Scientist: The site mixes greasy side chains with charged ones, mostly along helices. How does a binder cover the first kind while satisfying the second? The target is the cytotoxic translational repressor of a bacterial toxin-antitoxin stability system, and the binder is a nanobody.

The target sequence is: MQSSRRVLFTQEFKRNIKNLAKKYRSIRADLTPYITQLENGELPGDQIPGIEQHVYKVRVPNQSAGKGKRGGFRMIYYLKLKEEIILLSMYSKTIKTDISIEEITQIIKNNS

The starting nanobody is: EVKLVESGGGLVQPGGSLRLSCAASGSISSLLTTGWYRQTPGKQRDLVADIFIEVITDYGDSVKGRFTISRDNTKNTVYLQMNSLKPEDTAVYYCYGTRARGPAYWGQGTQVTVSS

The two are predicted to dock like this:
Amino acid sequence: MQSSRRVLFTQEFKRNIKNLAKKYRSIRADLTPYITQLENGELPGDQIPGIEQHVYKVRVPNQSAGKGKRGGFRMIYYLKLKEEIILLSMYSKTIKTDISIEEITQIIKNNS
Amino acid sequence: EVKLVESGGGLVQPGGSLRLSCAASGSISSLLTTGWYRQTPGKQRDLVADIFIEVITDYGDSVKGRFTISRDNTKNTVYLQMNSLKPEDTAVYYCYGTRARGPAYWGQGTQVTVSS
Repeated sequence: MQSSRRVLFTQEFKRNIKNLAKKYRSIRADLTPYITQLENGELPGDQIPGIEQHVYKVRVPNQSAGKGKRGGFRMIYYLKLKEEIILLSMYSKTIKTDISIEEITQIIKNNS
Repeated sequence: EVKLVESGGGLVQPGGSLRLSCAASGSISSLLTTGWYRQTPGKQRDLVADIFIEVITDYGDSVKGRFTISRDNTKNTVYLQMNSLKPEDTAVYYCYGTRARGPAYWGQGTQVTVSS
């Protein structure tokens, strides 16, 4: 019943969150439900095609900016092991349109 | 499972400084939030400071500008630097840590007394 899934954070992700928090004070509240889902064994969002690893993108509301899931944040995470998730990157759609496969691959490589 | 043990409490004069330490027995990197609460007798615990995802800090209004929270994953320890202490800061200080789900982990508490 209880999944023992660990959620870890890359240095890139930590830097992303620190910078976003300067502008978007609700980010802790916006992000926490998704980390809870991950710890419960859920895999929110959609798998990104074209990457060997199991990488997902999830749409997160941005309450500070009054944006729902479509216009809010994107969180990128990697299912490394059945019980291990690594948060790779997070960005605001108002600042960045999308993250490239090359960027994702580099973040994974830097955290291998 | 994580066990938290506070140290560094004691008696200090108003205007003085103390540094509290919270050593973890399990990996602190598994905790989403780590921080400090304080409690005086007969009152609820109040947030002093915490760190979310190692990088987003939050402070209680009465300690902003005087206290600084920090975390050292290599030493598996959370610190609270307390400067410009006031008699109103007298309390038992509890280290805590949480994941996104499940119960919080609490230390046994350490007494801080600021004598007038």

Colleague: None of these binders has been made or tested; structures and outcomes alike are computed. Each variant is compared with the template, the best design so far. Replacements are always in the binder, and the residues they touch are the target's.

Scientist: In CDR2, F52 lies against target R28 and L31. Would F52->L hurt binding?

Colleague: Yes, it's predicted to hurt. Leucine keeps R28 but loses L31, probably lacking the ring's reach. Binder E54 also stops packing against K14, and binder R101 against E39.

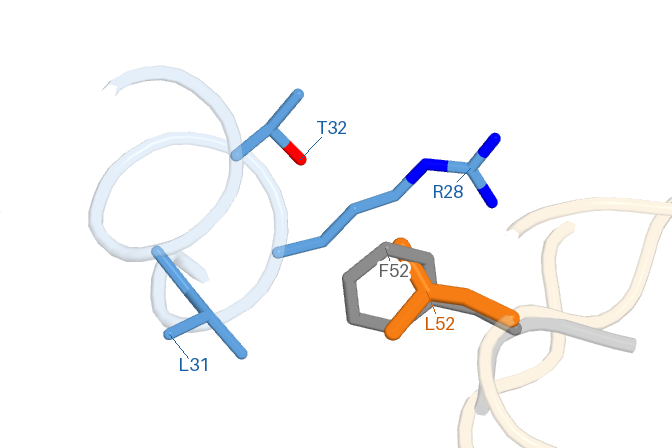
F52->L near R28, L31 and T32, with the old side chain gray, the new one orange and target residues blue. Only one of the repeated predictions is pictured each time, with dashes for its possible hydrogen bonds; the text counts only contacts that most of the models share.

Scientist: D50 forms a salt bridge with target R28, while R101 in CDR3 touches and hydrogen-bonds to E39 and N40. How do D50->S, F52->L and R101->N together compare with the template?

Colleague: Binding is likely greatly impaired. S50 only grazes R28, L52 again misses L31, and N101 meets T36 while bonding to E39 and N40. The lost salt bridge plausibly contributes, though its share isn't isolated.

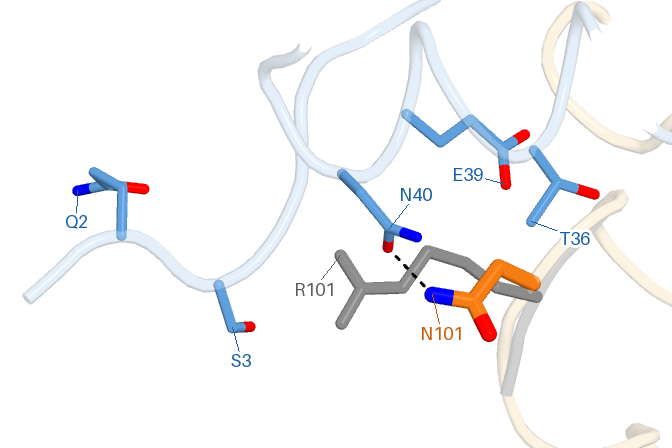
R101->N near target T36, E39 and N40.

Scientist: Does R101->S alone, at that contact with E39 and N40, leave binding unchanged?

Colleague: No, predicted binding goes up, and this becomes the template. Serine gives up N40 but hydrogen-bonds to E39 through both backbone and side chain, and binder S30 picks up R6. A small hydroxyl may fit here more easily than a long, flexible arginine.

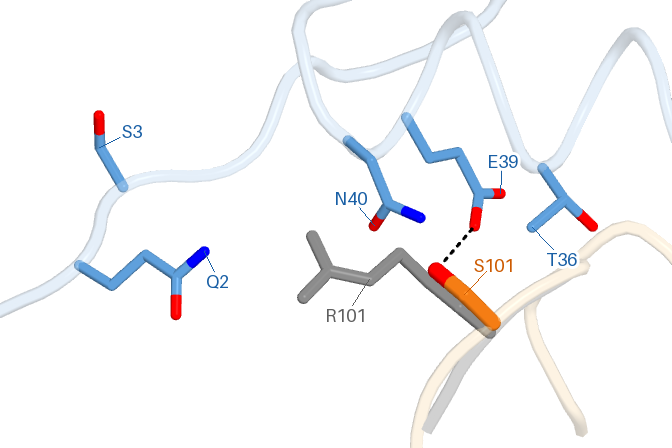
R101->S near target T36, E39 and N40.

Scientist: S30 in CDR1 now touches target R6. Briefly, what should S30->K do?

Colleague: It's expected to have no real effect. Lysine finds no lasting partner, suggesting that the R6 contact is worth little. S30 stays.

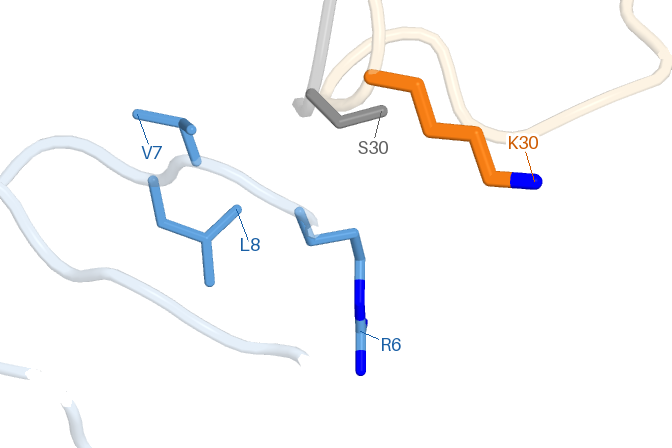
S30->K near target R6, V7 and L8.

Scientist: R99 bonds to target S4 and the R5 backbone and touches E39. A100 rests on I35 and T36, its backbone bonding to T36 and E39, and S101 bonds to E39. Would R99->F, A100->P and S101->N hurt?

Colleague: Yes, they're predicted to hurt badly. F99 only brushes E39, P100 sits against V7 and E39 without alanine's hydrogen bonds, and the N101 backbone bonds to Q2 and E39. Proline has no amide hydrogen to donate, which makes it one suspect.

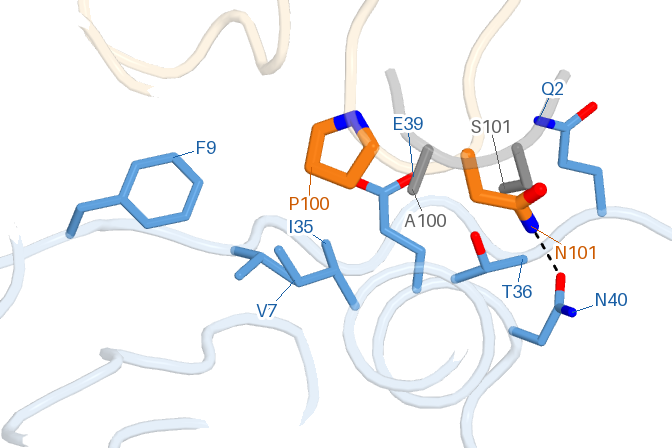
S101->N and A100->P near target V7, I35, T36 and E39.

Scientist: T33 in CDR1 only grazes target R28. How does T33->A compare with the template?

Colleague: Binding is likely improved, and A33 is carried forward. It too only grazes R28, but neighbouring binder L32 gains packing against F9. The smaller side chain may let the loop settle.

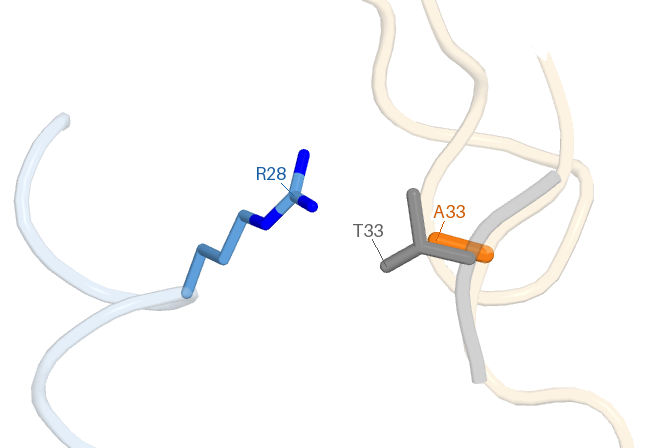
T33->A near target R28.

Scientist: Does S30->F, beside target R6, leave binding unchanged?

Colleague: Yes, it's predicted to be about the same, so the template stands. The ring lies against R6, and binder R99 gains a bond to the R5 backbone and a salt bridge with E39, without evident benefit.

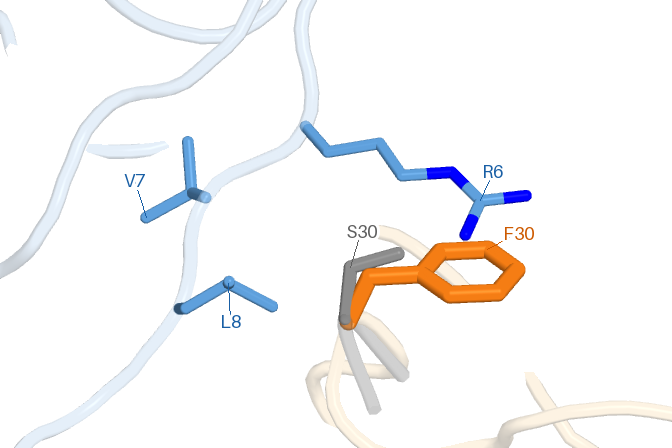
S30->F near target R6, V7 and L8.

Scientist: D50 pairs with target R28, F52 covers R28 and L31, and I53 touches F9. What's the expected effect of D50->E, F52->E and I53->E?

Colleague: They're expected to diminish binding sharply. No reliable bound arrangement emerges, so the new contacts are unknown. Burying clustered negative charges against a greasy surface is probably costly.

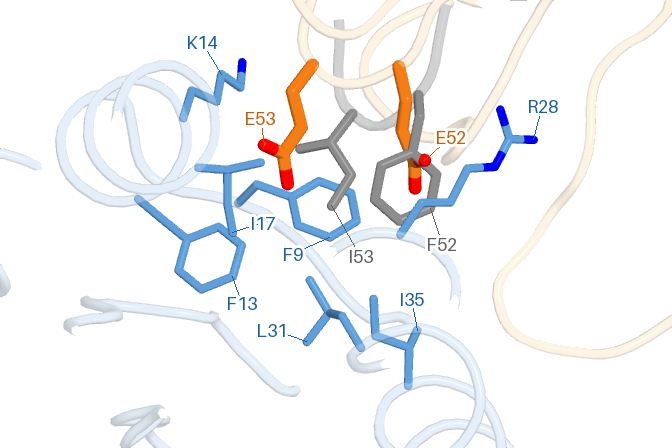
F52->E and I53->E, laid onto the template's pose, near target F9, R28 and L31.

Scientist: V55 nestles among target K14, I17 and K18. Would V55->I hurt?

Colleague: Yes, it's predicted to weaken binding. Isoleucine keeps only K18, and binder L32 loses F9. The space seems too snug for an extra carbon.

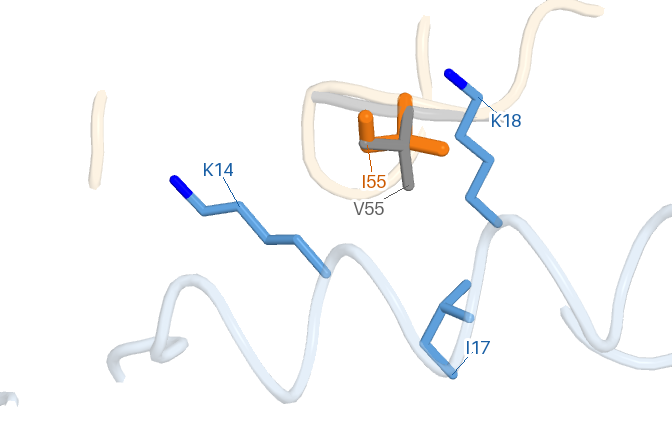
V55->I near target K14, I17 and K18.

Scientist: A33 grazes target R28, I56 touches I17 and A21, and S101 bonds to E39. How do A33->T, I56->V and S101->R compare with the template?

Colleague: Binding is likely impaired. T33 gains a hydrogen bond to R28 and R101 regains N40, while V56 loses I17. Undoing two helpful replacements could explain the drop, so valine's part is uncertain.

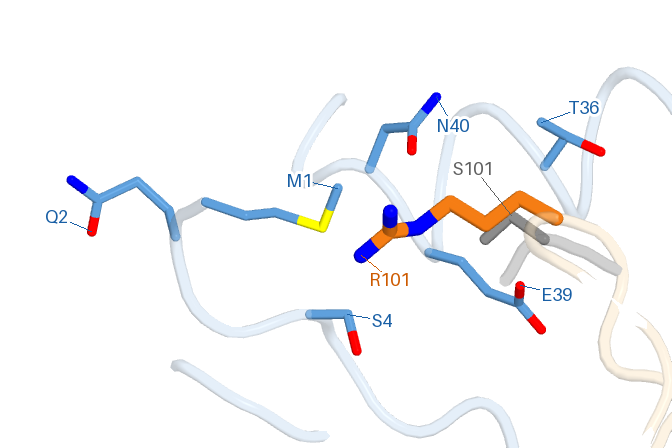
S101->R near target T36, E39 and N40.

Scientist: Does D50->E alone, at the salt bridge with target R28, leave binding unchanged?

Colleague: No, predicted binding goes down. The bridge survives and binder R99 gains contact with E39, but binder L32 loses F9. The longer acid may hold its partner only by nudging the interface out of place.

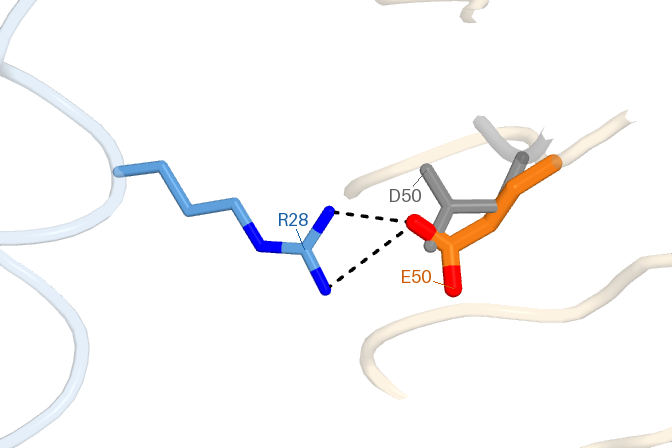
D50->E near target R28.

Scientist: A100 rests on target I35 and T36, it and S101 bond to E39, and P103 has no regular partner. In short, what should A100->G, S101->R and P103->A do?

Colleague: They're expected to diminish binding. Glycine makes backbone bonds to T36 and E39 but loses alanine's packing, R101 reaches N40, and A103 stays free. Binder L32 loses F9. Both the missing methyl and the returning arginine may contribute.

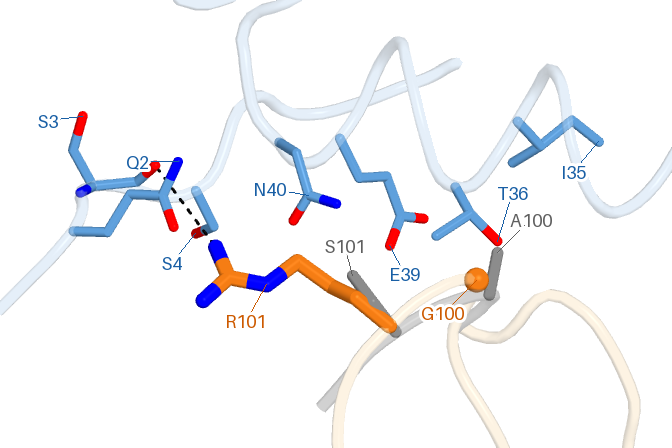
S101->R and A100->G near target I35, T36, E39 and N40.

Scientist: The S101 hydroxyl bonds to target E39. Would S101->D hurt?

Colleague: Yes, it's predicted to hurt a great deal. Aspartate touches T36 and keeps the backbone bond to E39, but the side-chain bond disappears, as does binder L32's contact with F9. The two carboxylates probably repel each other.

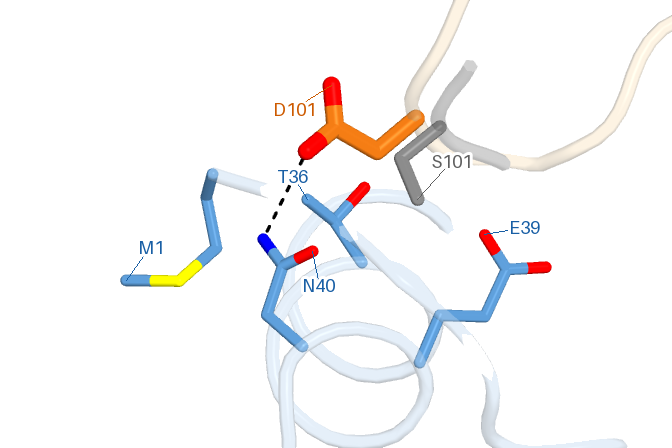
S101->D near target T36, E39 and N40.

Scientist: A100 sets its methyl against target I35 and T36, and its backbone bonds to E39. How does A100->N compare with the template?

Colleague: Binding is likely much impaired. Asparagine touches I35 and hydrogen-bonds to T36, but the backbone bond to E39 is gone. A larger, polar group probably holds the loop away from the helix.

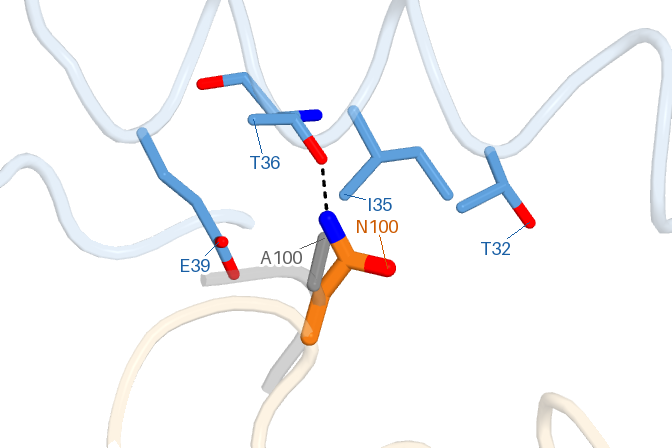
A100->N near target T32, I35, T36 and E39.

Scientist: I53 touches target F9, I56 touches I17 and A21, and T98 has no lasting contact. Do I53->V, I56->M and T98->K leave binding unchanged?

Colleague: No, predicted binding goes up, and all three enter the template. V53 meets F13 as well as F9. M56 leaves I17 and stretches across A21, R25, I27 and R28, while K98 finds no steady partner. Broader CDR2 packing is the likely reason, though this variant cannot divide the credit.

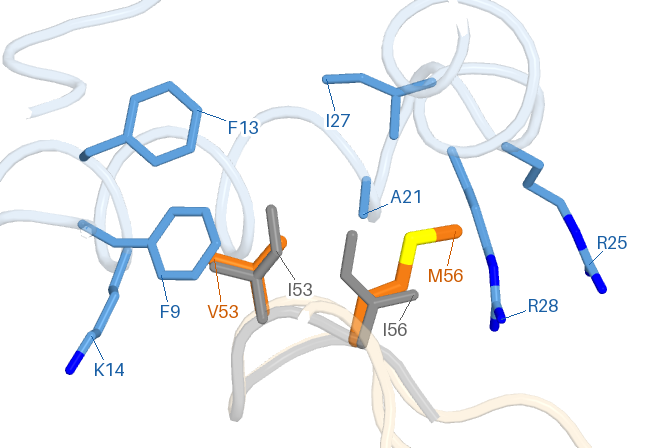
I56->M and I53->V near target F9, F13, A21, R25, I27 and R28.

Scientist: S30 now just brushes target V7 and L8. What's the expected effect of S30->W?

Colleague: Essentially none is expected, so serine stays. Tryptophan leans on R6, binder V53 gains I17, and binder R99 gains R5 and E39. These added contacts don't explain the flat result.

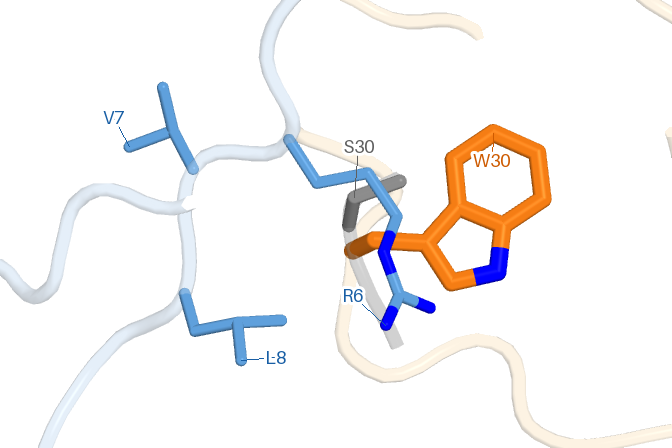
S30->W near target R6, V7 and L8.

Scientist: A33 scarcely reaches target R28. Would A33->G hurt?

Colleague: Yes, it's predicted to hurt. Glycine has no stable contact, and binder M56 loses R28, although binder L32, V53 and R99 gain contacts. Glycine may loosen the loop where threonine crowds it, leaving alanine as the better fit.

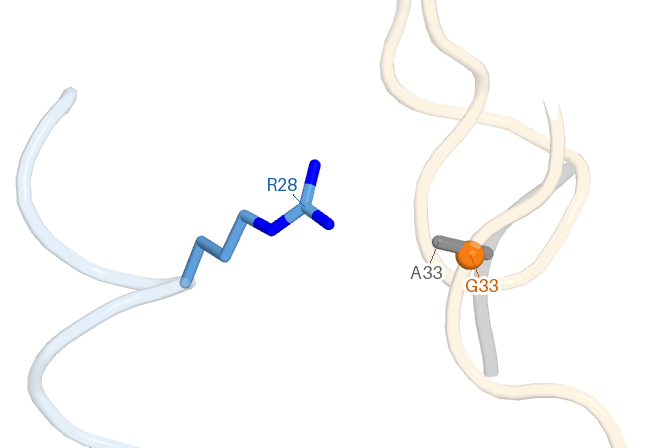
A33->G near target R28.

Scientist: M56 spans target A21, R25, I27 and R28. How does M56->I compare with the template?

Colleague: Binding is likely impaired. Isoleucine returns to I17 and A21, giving up the rest. This isolates a benefit from methionine, whose flexible, unbranched chain probably reaches surface that isoleucine cannot.

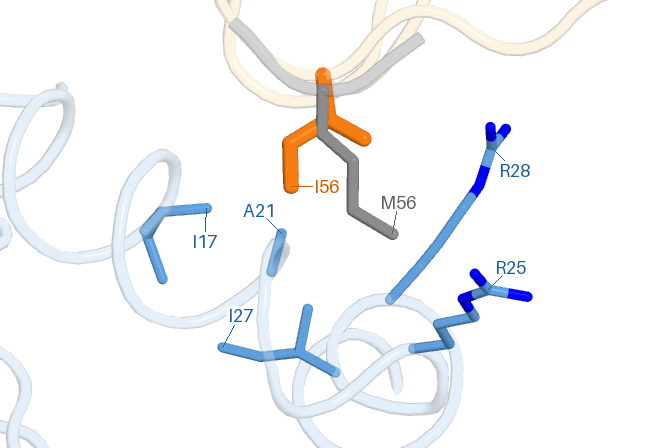
M56->I near target I17, A21, R25, I27 and R28.

Scientist: D50 still pairs with target R28. Does D50->F leave binding unchanged?

Colleague: No, predicted binding falls steeply. The ring lies against R28, but the salt bridge is gone and binder M56 loses R28 too. Gains at binder L32 and R99 don't compensate. Covering this arginine without balancing its charge appears costly.

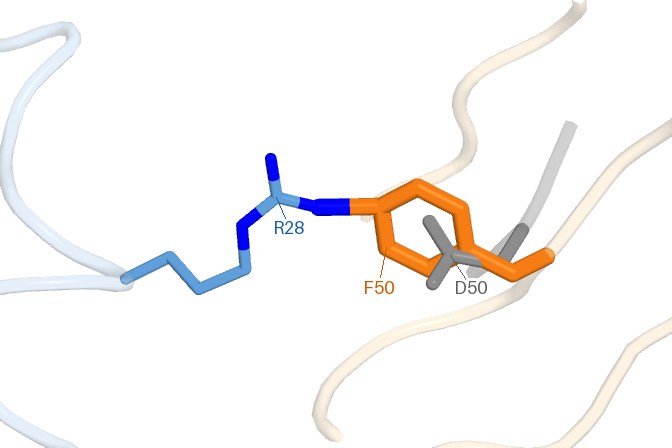
D50->F near target R28.

Scientist: Which design comes out best overall?

Colleague: The one carrying T33->A, I53->V, I56->M, T98->K and R101->S. It is predicted to bind far better than the start, with a confidently modelled interface.

Its sequence is: EVKLVESGGGLVQPGGSLRLSCAASGSISSLLATGWYRQTPGKQRDLVADIFVEVMTDYGDSVKGRFTISRDNTKNTVYLQMNSLKPEDTAVYYCYGKRASGPAYWGQGTQVTVSS

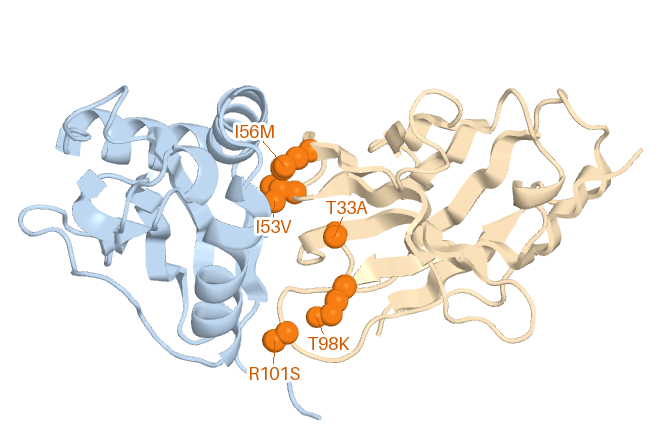
The whole final complex, with the target pale blue, the binder pale orange and side chains that differ from the start as orange spheres.

Scientist: So what does this target want from a binder?

Colleague: The predictions favor a closely fitted, mostly hydrophobic CDR2 with precisely placed acids. Around target R28, that means a short acid at binder position 50, an aromatic ring at 52 and methionine at 56. Valine suits 55. Binder V53 and L32 cover target F9, and binder E54 pairs with K14, though none of those three is varied alone.

In CDR3, they favor alanine at 100 against target I35 and T36, and serine at 101 bonding to E39. In CDR1, alanine suits 33, while 30 tolerates very different side chains without gain.

They disfavor removing or lengthening the acid at 50, crowding CDR2 with glutamates, leucine at 52, extra bulk at 55 or 100, glycine at 33, and an acid at 101 facing target E39. Fit and charge appear to matter more here than simply adding contacts.